The target is the phosphocarrier protein HPr from Bacillota.

Target sequence: MIKKELKITNDMGLHARPAAIFIQHANKYKSNILISKENSTVNAKSIMGVMALSVGNGDEIVLKADGEDEKEAMDDLMNLLEEGLAKLS

Starting minibinder sequence: SDAAERANEALDDAHADIQEGGGLGREPPGFEEAEKKMRRLLRALRRAIAEIEDEETREYQERLADVWEEYIDVKREEYEKKLAAEEANQ

The predicted pose of the binder on its target:
């Protein structure tokens, strides 16, 4: 299991396009992937779950990946959240 | 509101089927059928959203519908790339 913390710095947060791409990337992996904001934790592969967190600019989140491809999953998702989503604006 | 929730749940179920390769793993009819089902459910969701009177709830559901639409589009692009790669290998 890998756990990483991240502060969302893109102005848009996780909205339609960034959220769809993040969730699509999460769904590529067999690992269990959880995303948390404050006291709420949801399945990062679930559109309804992720949107319920209402992640915006400046929010701190925690990603957890647990499975055989957990390292690949965490590397991909962290890169996406830190750099990739900003380039999509 | 209940209709929008049921539509979102049906989309979530259809999304899980696609992830298991039922709609994307092989022949074009498999993906095309799954895509048609999801876009039909998305239209039902948007119709249900139009009936929501509470502005905040309606706006939230519209954002959900937009994410569903973007997700389907991304999966379509993936499918088209896989199809093109397979044709190039023949």
């Amino acid at each position: 299991m890998i756990k990483k913390e991240l502060k969302i710095t893109n102005d848009m947060g996780l909205h339609a396009r960034p959220a769809a791409i993040f969730i699509q990337h999460a769904n590529k992996y067999k690992s269990n992937i959880l995303i948390s904001k404050e006291n709420s934790t949801v399945n990062a592969k679930s559109i309804m779950g992720v949107m319920a967190l209402s992640v915006g600019n400046g929010d701190e989140i925690v990603l957890k990946a647990d499975g055989e491809d957990e390292k690949e999953a965490m590397d991909d998702l962290m890169n996406l959240l830190e750099e990739g989503l900003a380039k999509l604006s | 509101s209940d209709a929008a929730e049921r539509a979102n749940e049906a989309l979530d179920d259809a999304h899980a089927d696609i992830q298991e390769g039922g709609g994307l793993g092989r022949e074009p009819p498999g993906f095309e059928e799954a895509e048609k089902k999801m876009r039909r459910l998305l239209r039902a969701l948007r119709r249900a959203i139009a009936e929501i009177e509470d502005e905040e709830t309606r706006e939230y559901q519209e954002r959900l519908a937009d994410v569903w639409e973007e997700y389907i589009d991304v999966k379509r692009e993936e499918y088209e790339k896989k199809l093109a790669a397979e044709e190039a290998n023949q």

All structures and binding outcomes here are predictions from modelled complexes, not measurements.

## Mutant 1: W68F

Q: If W68F were adopted, would it be worth keeping for binding purposes?

A: No, predicted binding declines sharply. In the starting design, Trp68 on binder helix 3 rests against the target's Ile47. With phenylalanine, the binder has no reliable placement on HPr, which suggests that the smaller ring cannot replace tryptophan's broad surface.

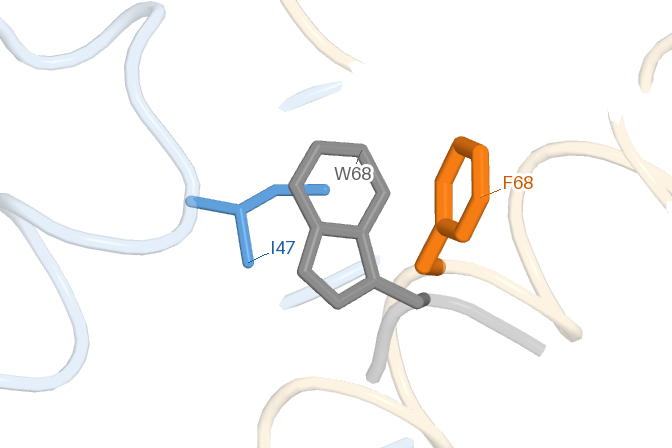
W68F laid onto the parent's pose beside target Ile47, with the old side chain gray, the new one orange and the target residue blue. In every panel, a dashed line is a polar contact in that particular model; the text counts only contacts that most of the models share.

## Mutant 2: Y71L

Q: Is Y71L likely to make the binder stickier toward the target?

A: No, predicted binding is about unchanged. Tyr71, on binder helix 3, touches the target's Gln24 and Ile47, while leucine keeps only Ile47. Nonpolar contact with Ile47 may be the main job here.

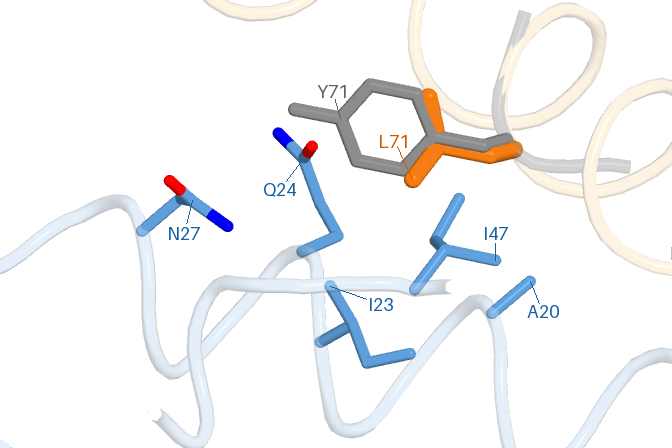
Y71L with target Ala20, Ile23, Gln24, Asn27 and Ile47.

## Mutant 3: E78A

Q: Does E78A tend to improve or spoil binding?

A: It seems to do neither in the predictions. Glu78, on binder helix 3, hydrogen-bonds to the target's Gln24, which alanine hardly reaches. Either that bond is worth little, or a new contact between binder Tyr71 and target Ile23 offsets its loss.

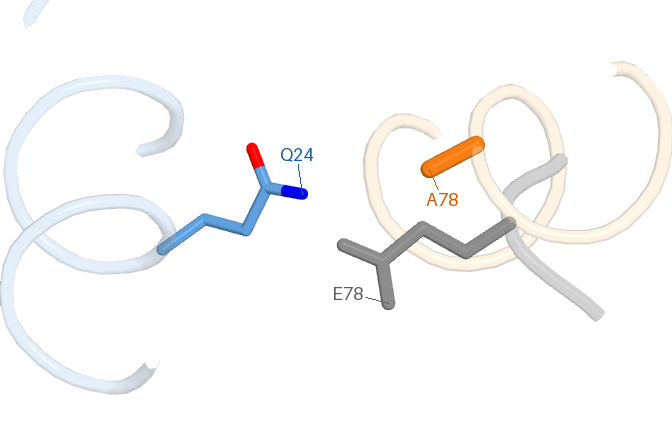
E78A beside target Gln24.

## Mutant 4: E9L/Y60A

Q: Is the E9L/Y60A mutant a stronger binder?

A: No, it is predicted to bind about as well. On binder helix 1, Glu9 has no lasting target contact, whereas leucine reaches the target's Met48. On helix 3, alanine gives up Tyr60's glancing contact with target Met48, Met51 and Ala52. A gain and a loss may cancel, but neither edit is tested alone.

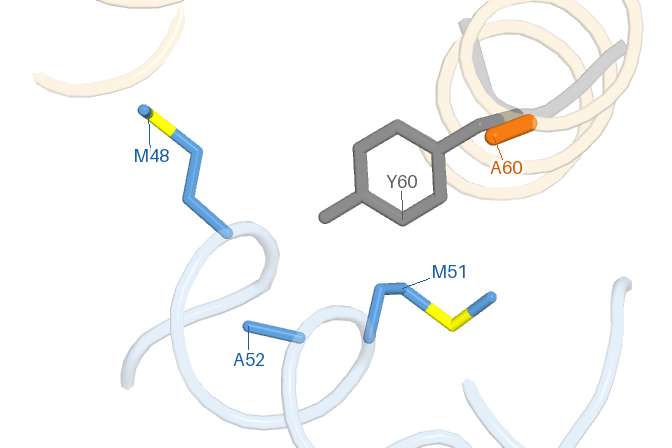
Y60A with target Met48, Met51 and Ala52.

## Mutant 5: D12E

Q: If the parent sequence, still the starting design, acquires D12E, which way does binding move?

A: Upward, by prediction. Asp12, on binder helix 1, only lies against the target's Met48. Glutamate keeps that contact and hydrogen-bonds to target Ser46 and the backbone of Ile47 and Met48. Its extra methylene probably brings the carboxylate within reach of these donors. This mutant becomes the parent sequence.

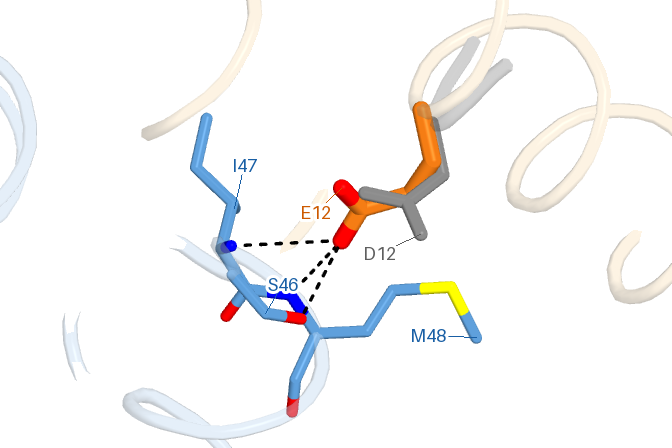
D12E with target Ser46, Ile47 and Met48.

## Mutant 6: V67E/V74S

Q: Would V67E/V74S be worth keeping?

A: No, predicted binding falls steeply, and no dependable complex emerges. Both valines sit on binder helix 3: Val67 nestles among target Ala16, Ala19, Ala20, Ile47 and Met51, and Val74 meets target Gln24. Burying a charge in that nonpolar patch is a plausible cause, though the serine may share the blame.

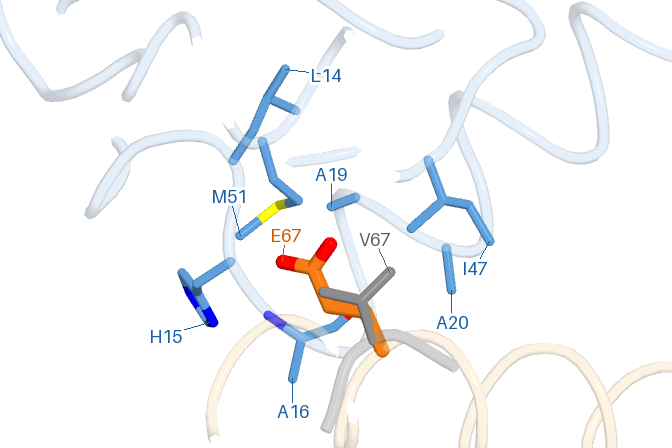
V67E laid onto the parent's pose, near target Ala16, Ala19, Ala20, Ile47 and Met51.

## Mutant 7: E12L

Q: Is E12L likely to make the binder stickier?

A: No, it is predicted to be far less sticky, with no trustworthy binding position. Leucine's side chain cannot form the hydrogen bonds that binder Glu12 makes to target Ser46 and the neighbouring backbone. Nonpolar bulk beside target Met48 appears to be no substitute.

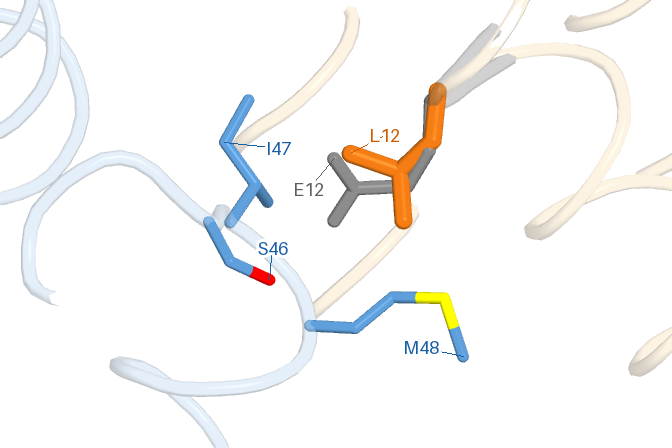
E12L laid onto the parent's pose, with target Ser46, Ile47 and Met48.

## Mutant 8: Y71N

Q: Could you tell me whether Y71N tends to improve or spoil binding?

A: It is predicted to spoil it badly. Binder Tyr71 lies against target Gln24 and Ile47, but with asparagine the arrangement of the complex becomes uncertain. Since leucine is tolerated here in the starting design, the trouble is probably a short, polar side chain facing Ile47 more than the missing ring.

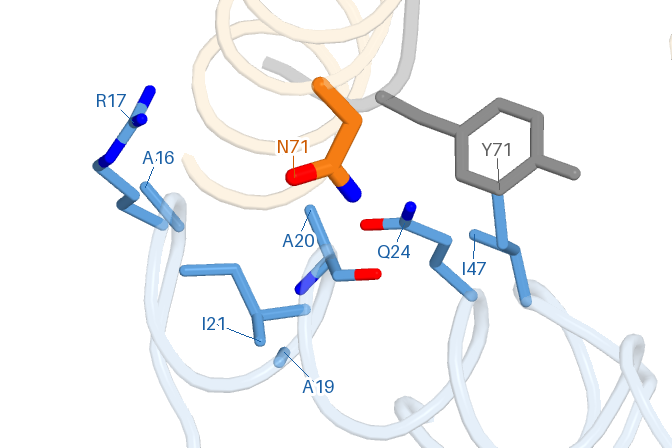
Y71N laid onto the parent's pose, with target residues including Ala20, Gln24 and Ile47.

## Mutant 9: E70A

Q: Is the E70A mutant a stronger binder?

A: Yes, it is predicted to be stronger. Glu70, on binder helix 3, sits against target Ala16 and Arg17 and forms a salt bridge with the arginine. Alanine still touches both but loses the bridge, so the contacts alone do not explain the gain. A small, helix-favoring residue may simply fit better. E70A joins D12E in the parent sequence.

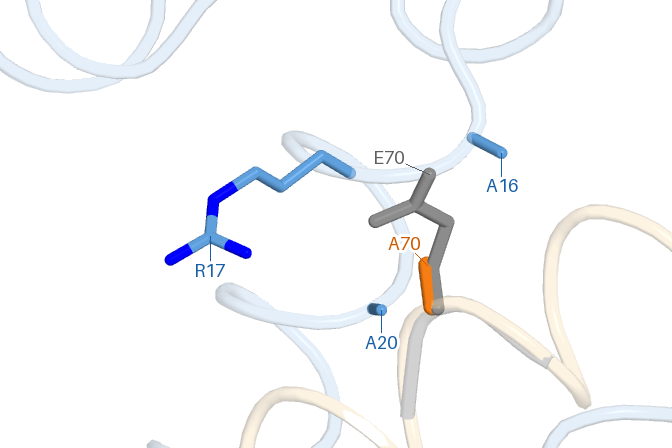
E70A with target Ala16, Arg17 and Ala20.

## Mutant 10: N8K

Q: Suppose the parent sequence acquires N8K: in which direction does binding move?

A: Downward, the prediction says. Like Asn8 on binder helix 1, lysine touches target Met48, and binder Leu64 now does too. However, binder Glu12 loses its close packing with target Ser46 and its hydrogen bond to the Ile47 backbone. The longer, positive side chain may disturb the glutamate one helical turn away.

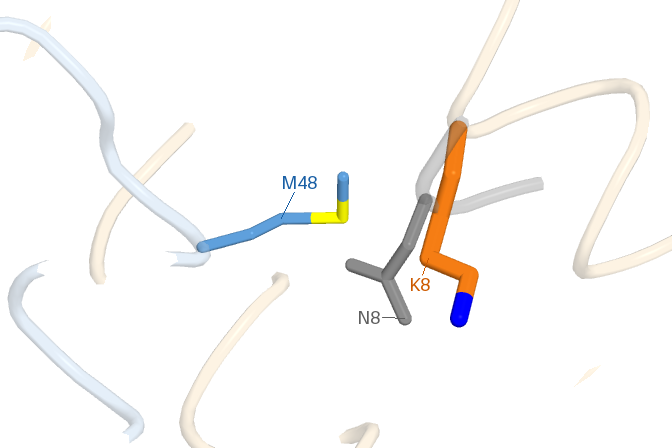
N8K beside target Met48.

## Mutant 11: E12R

Q: If E12R were adopted, would it be worth keeping?

A: No, computed binding declines. Binder Glu12 hydrogen-bonds to target Ser46 and the Ile47 backbone, whereas arginine merely grazes target Met48. Binder Leu64 gains contact with that methionine, apparently without making up the loss. The site seems to want a hydrogen-bond acceptor, and arginine's side chain is a donor.

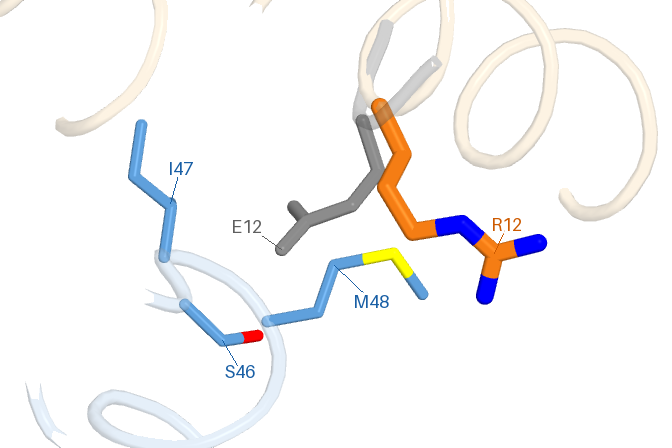
E12R with target Ser46, Ile47 and Met48.

## Mutant 12: V74D

Q: Is V74D likely to make the binder stickier toward HPr?

A: No, it is expected to be much less sticky. Binder Val74 leans on target Gln24, while aspartate instead forms a salt bridge with target Arg17. Meanwhile binder Glu77 loses its own bridge to that arginine, and binder Glu78 its hydrogen bond to Gln24. The edit seems only to trade one ion pair for another, while sacrificing nonpolar surface and crowding an acidic stretch.

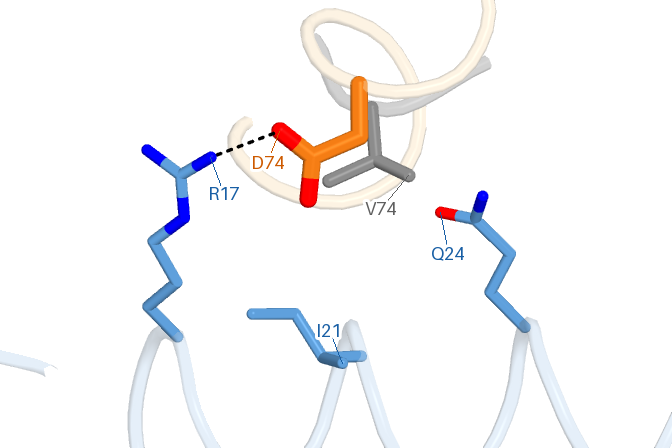
V74D with target Arg17, Ile21 and Gln24.

## Mutant 13: K75M

Q: Does K75M tend to improve binding or spoil it?

A: It tends to improve it in the predictions. Lys75, on binder helix 3, only brushes target Gln24, and methionine makes no consistent target contact in this mutant. Binder Tyr71 gains contact with target Ala20, while binder Glu12 loses its packing with target Ser46 and its bond to the Ile47 backbone. The same losses accompany N8K, so the contacts give no clear explanation. K75M enters the parent sequence.

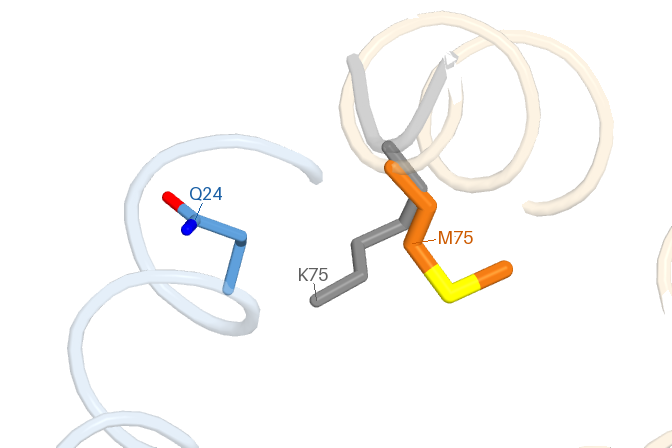
K75M beside target Gln24.

## Mutant 14: Y60F/Y71W

Q: Is the Y60F/Y71W mutant a stronger binder?

A: Yes, its predicted binding is stronger. Where binder Tyr60 only skims the target, Phe60 settles onto target Met51 and Ala52, a nonpolar patch that may prefer a ring without a hydroxyl. Binder Trp71 keeps tyrosine's contacts with target Gln24 and Ile47, drops Ala20 and Ile23, and hydrogen-bonds to Gln24 instead of Asn27.

Elsewhere, binder His15 reaches target Ile47, binder Gln19 hydrogen-bonds to target Gln24, and binder Val74 shifts from Gln24 to target Arg17. Binder Glu12 loses its bond to the target's Met48 backbone. Neither edit can be credited alone, and both pass into the parent sequence.

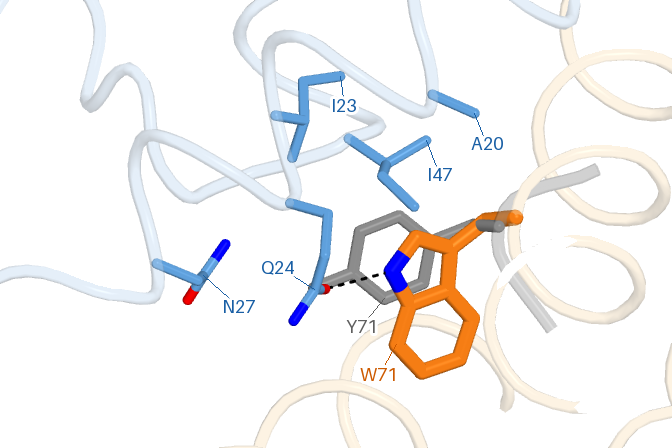
Y71W with target Ala20, Ile23, Gln24, Asn27 and Ile47.

## Mutant 15: W68D

Q: If the parent sequence acquires W68D, where does binding go?

A: Far downward, by prediction. Aspartate puts a small, charged group where binder Trp68 covers target Ile47, and the modelled binder finds no convincing way to dock. Together with W68F, this suggests that the large indole ring is needed, whether for the interface, the binder's own fold or both.

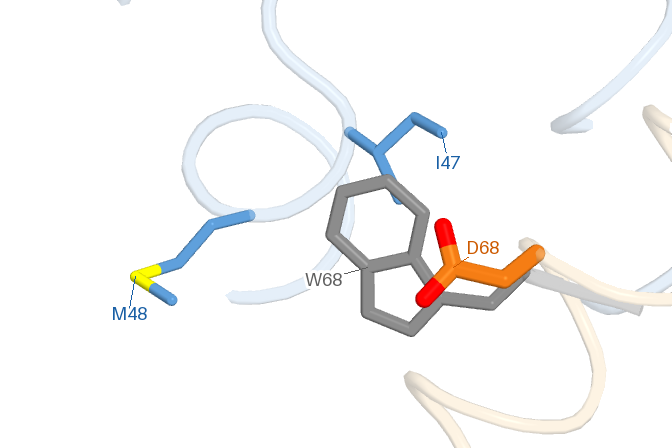
W68D laid onto the parent's pose, with target Ile47 and Met48.

## Mutant 16: A70I

Q: Would A70I be worth keeping for binding purposes?

A: No, predicted binding declines. Isoleucine keeps binder Ala70's contacts with target Ala16 and Arg17 and adds Ala20. Yet binder Val74 loses touch with Arg17, and binder Glu77 loses its salt bridge to it. Bulk here probably crowds the arginine, which would also fit alanine's advantage over glutamate.

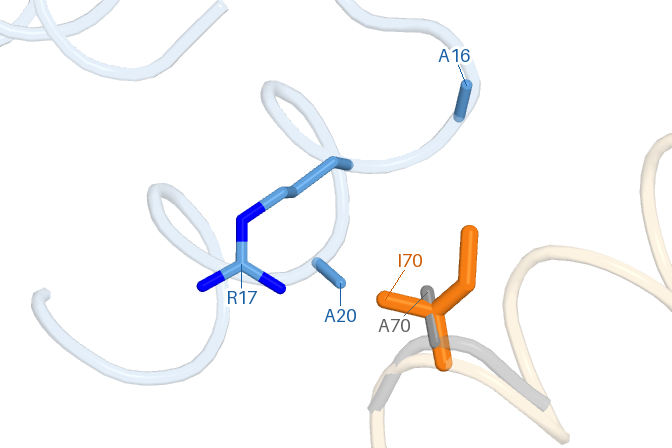
A70I with target Ala16, Arg17 and Ala20.

## Mutant 17: H15V/F60W

Q: Is H15V/F60W likely to make the binder stickier?

A: No, it is predicted to be far less sticky. On binder helix 1, valine retains His15's contact with target Ile47. Binder Trp60 only grazes target Met51, Ala52 and Ser54, losing phenylalanine's close fit. Hydrogen bonds also vanish from binder Glu12 to target Ser46, and from binder Gln19 and Trp71 to target Gln24. An oversized ring may shift the interface, but the valine could contribute too.

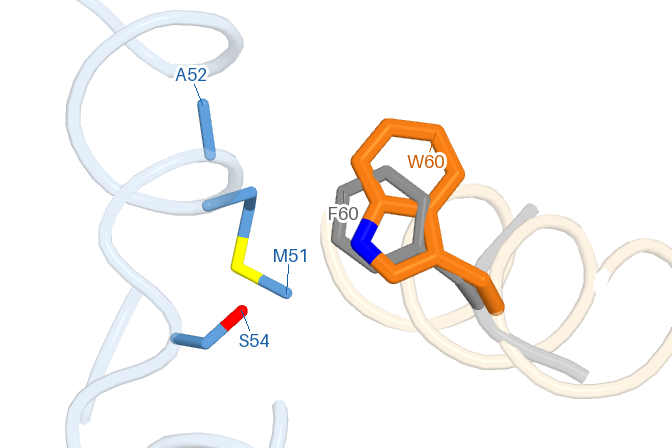
F60W with target Met51, Ala52 and Ser54.

## What HPr wants from a binder

The best design carries D12E/Y60F/E70A/Y71W/K75M. It is predicted to bind far better than the start, with a confidently modelled interface.

Final sequence: SDAAERANEALEDAHADIQEGGGLGREPPGFEEAEKKMRRLLRALRRAIAEIEDEETREFQERLADVWEAWIDVMREEYEKKLAAEEANQ

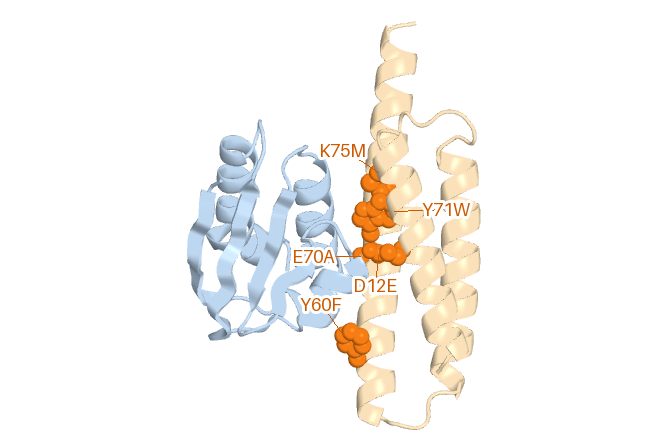
The whole final complex, with the target pale blue, the binder pale orange and the side chains that differ from the start as orange spheres.

The predictions favor a nonpolar face on binder helix 3, where Phe60, Leu64, Val67, Trp68 and Trp71 together cover the target's Ala16, Ala19, Ala20, Ile47, Met51 and Ala52. Binder position 68 does best with tryptophan, and 71 needs a sizeable hydrophobic side chain. Support for Phe60, Val67 and tryptophan specifically at 71 comes only from paired edits.

Around this core, they favor glutamate at binder position 12, long enough to hydrogen-bond to target Ser46. Near target Arg17, they prefer the binder's small Ala70 and nonpolar Val74, with Glu77 supplying the salt bridge. Methionine is favored over lysine at binder position 75. In the final complex it rests against target Gln24, which also hydrogen-bonds with binder Gln19 and Trp71.

On the binder, the predictions disfavor shrinking Trp68, lysine at 8, leucine or arginine at 12, bulk at 70, asparagine at 71 and aspartate at 74, as well as the pairs V67E/V74S and H15V/F60W. A new contact or salt bridge is best judged together with what its neighbours lose.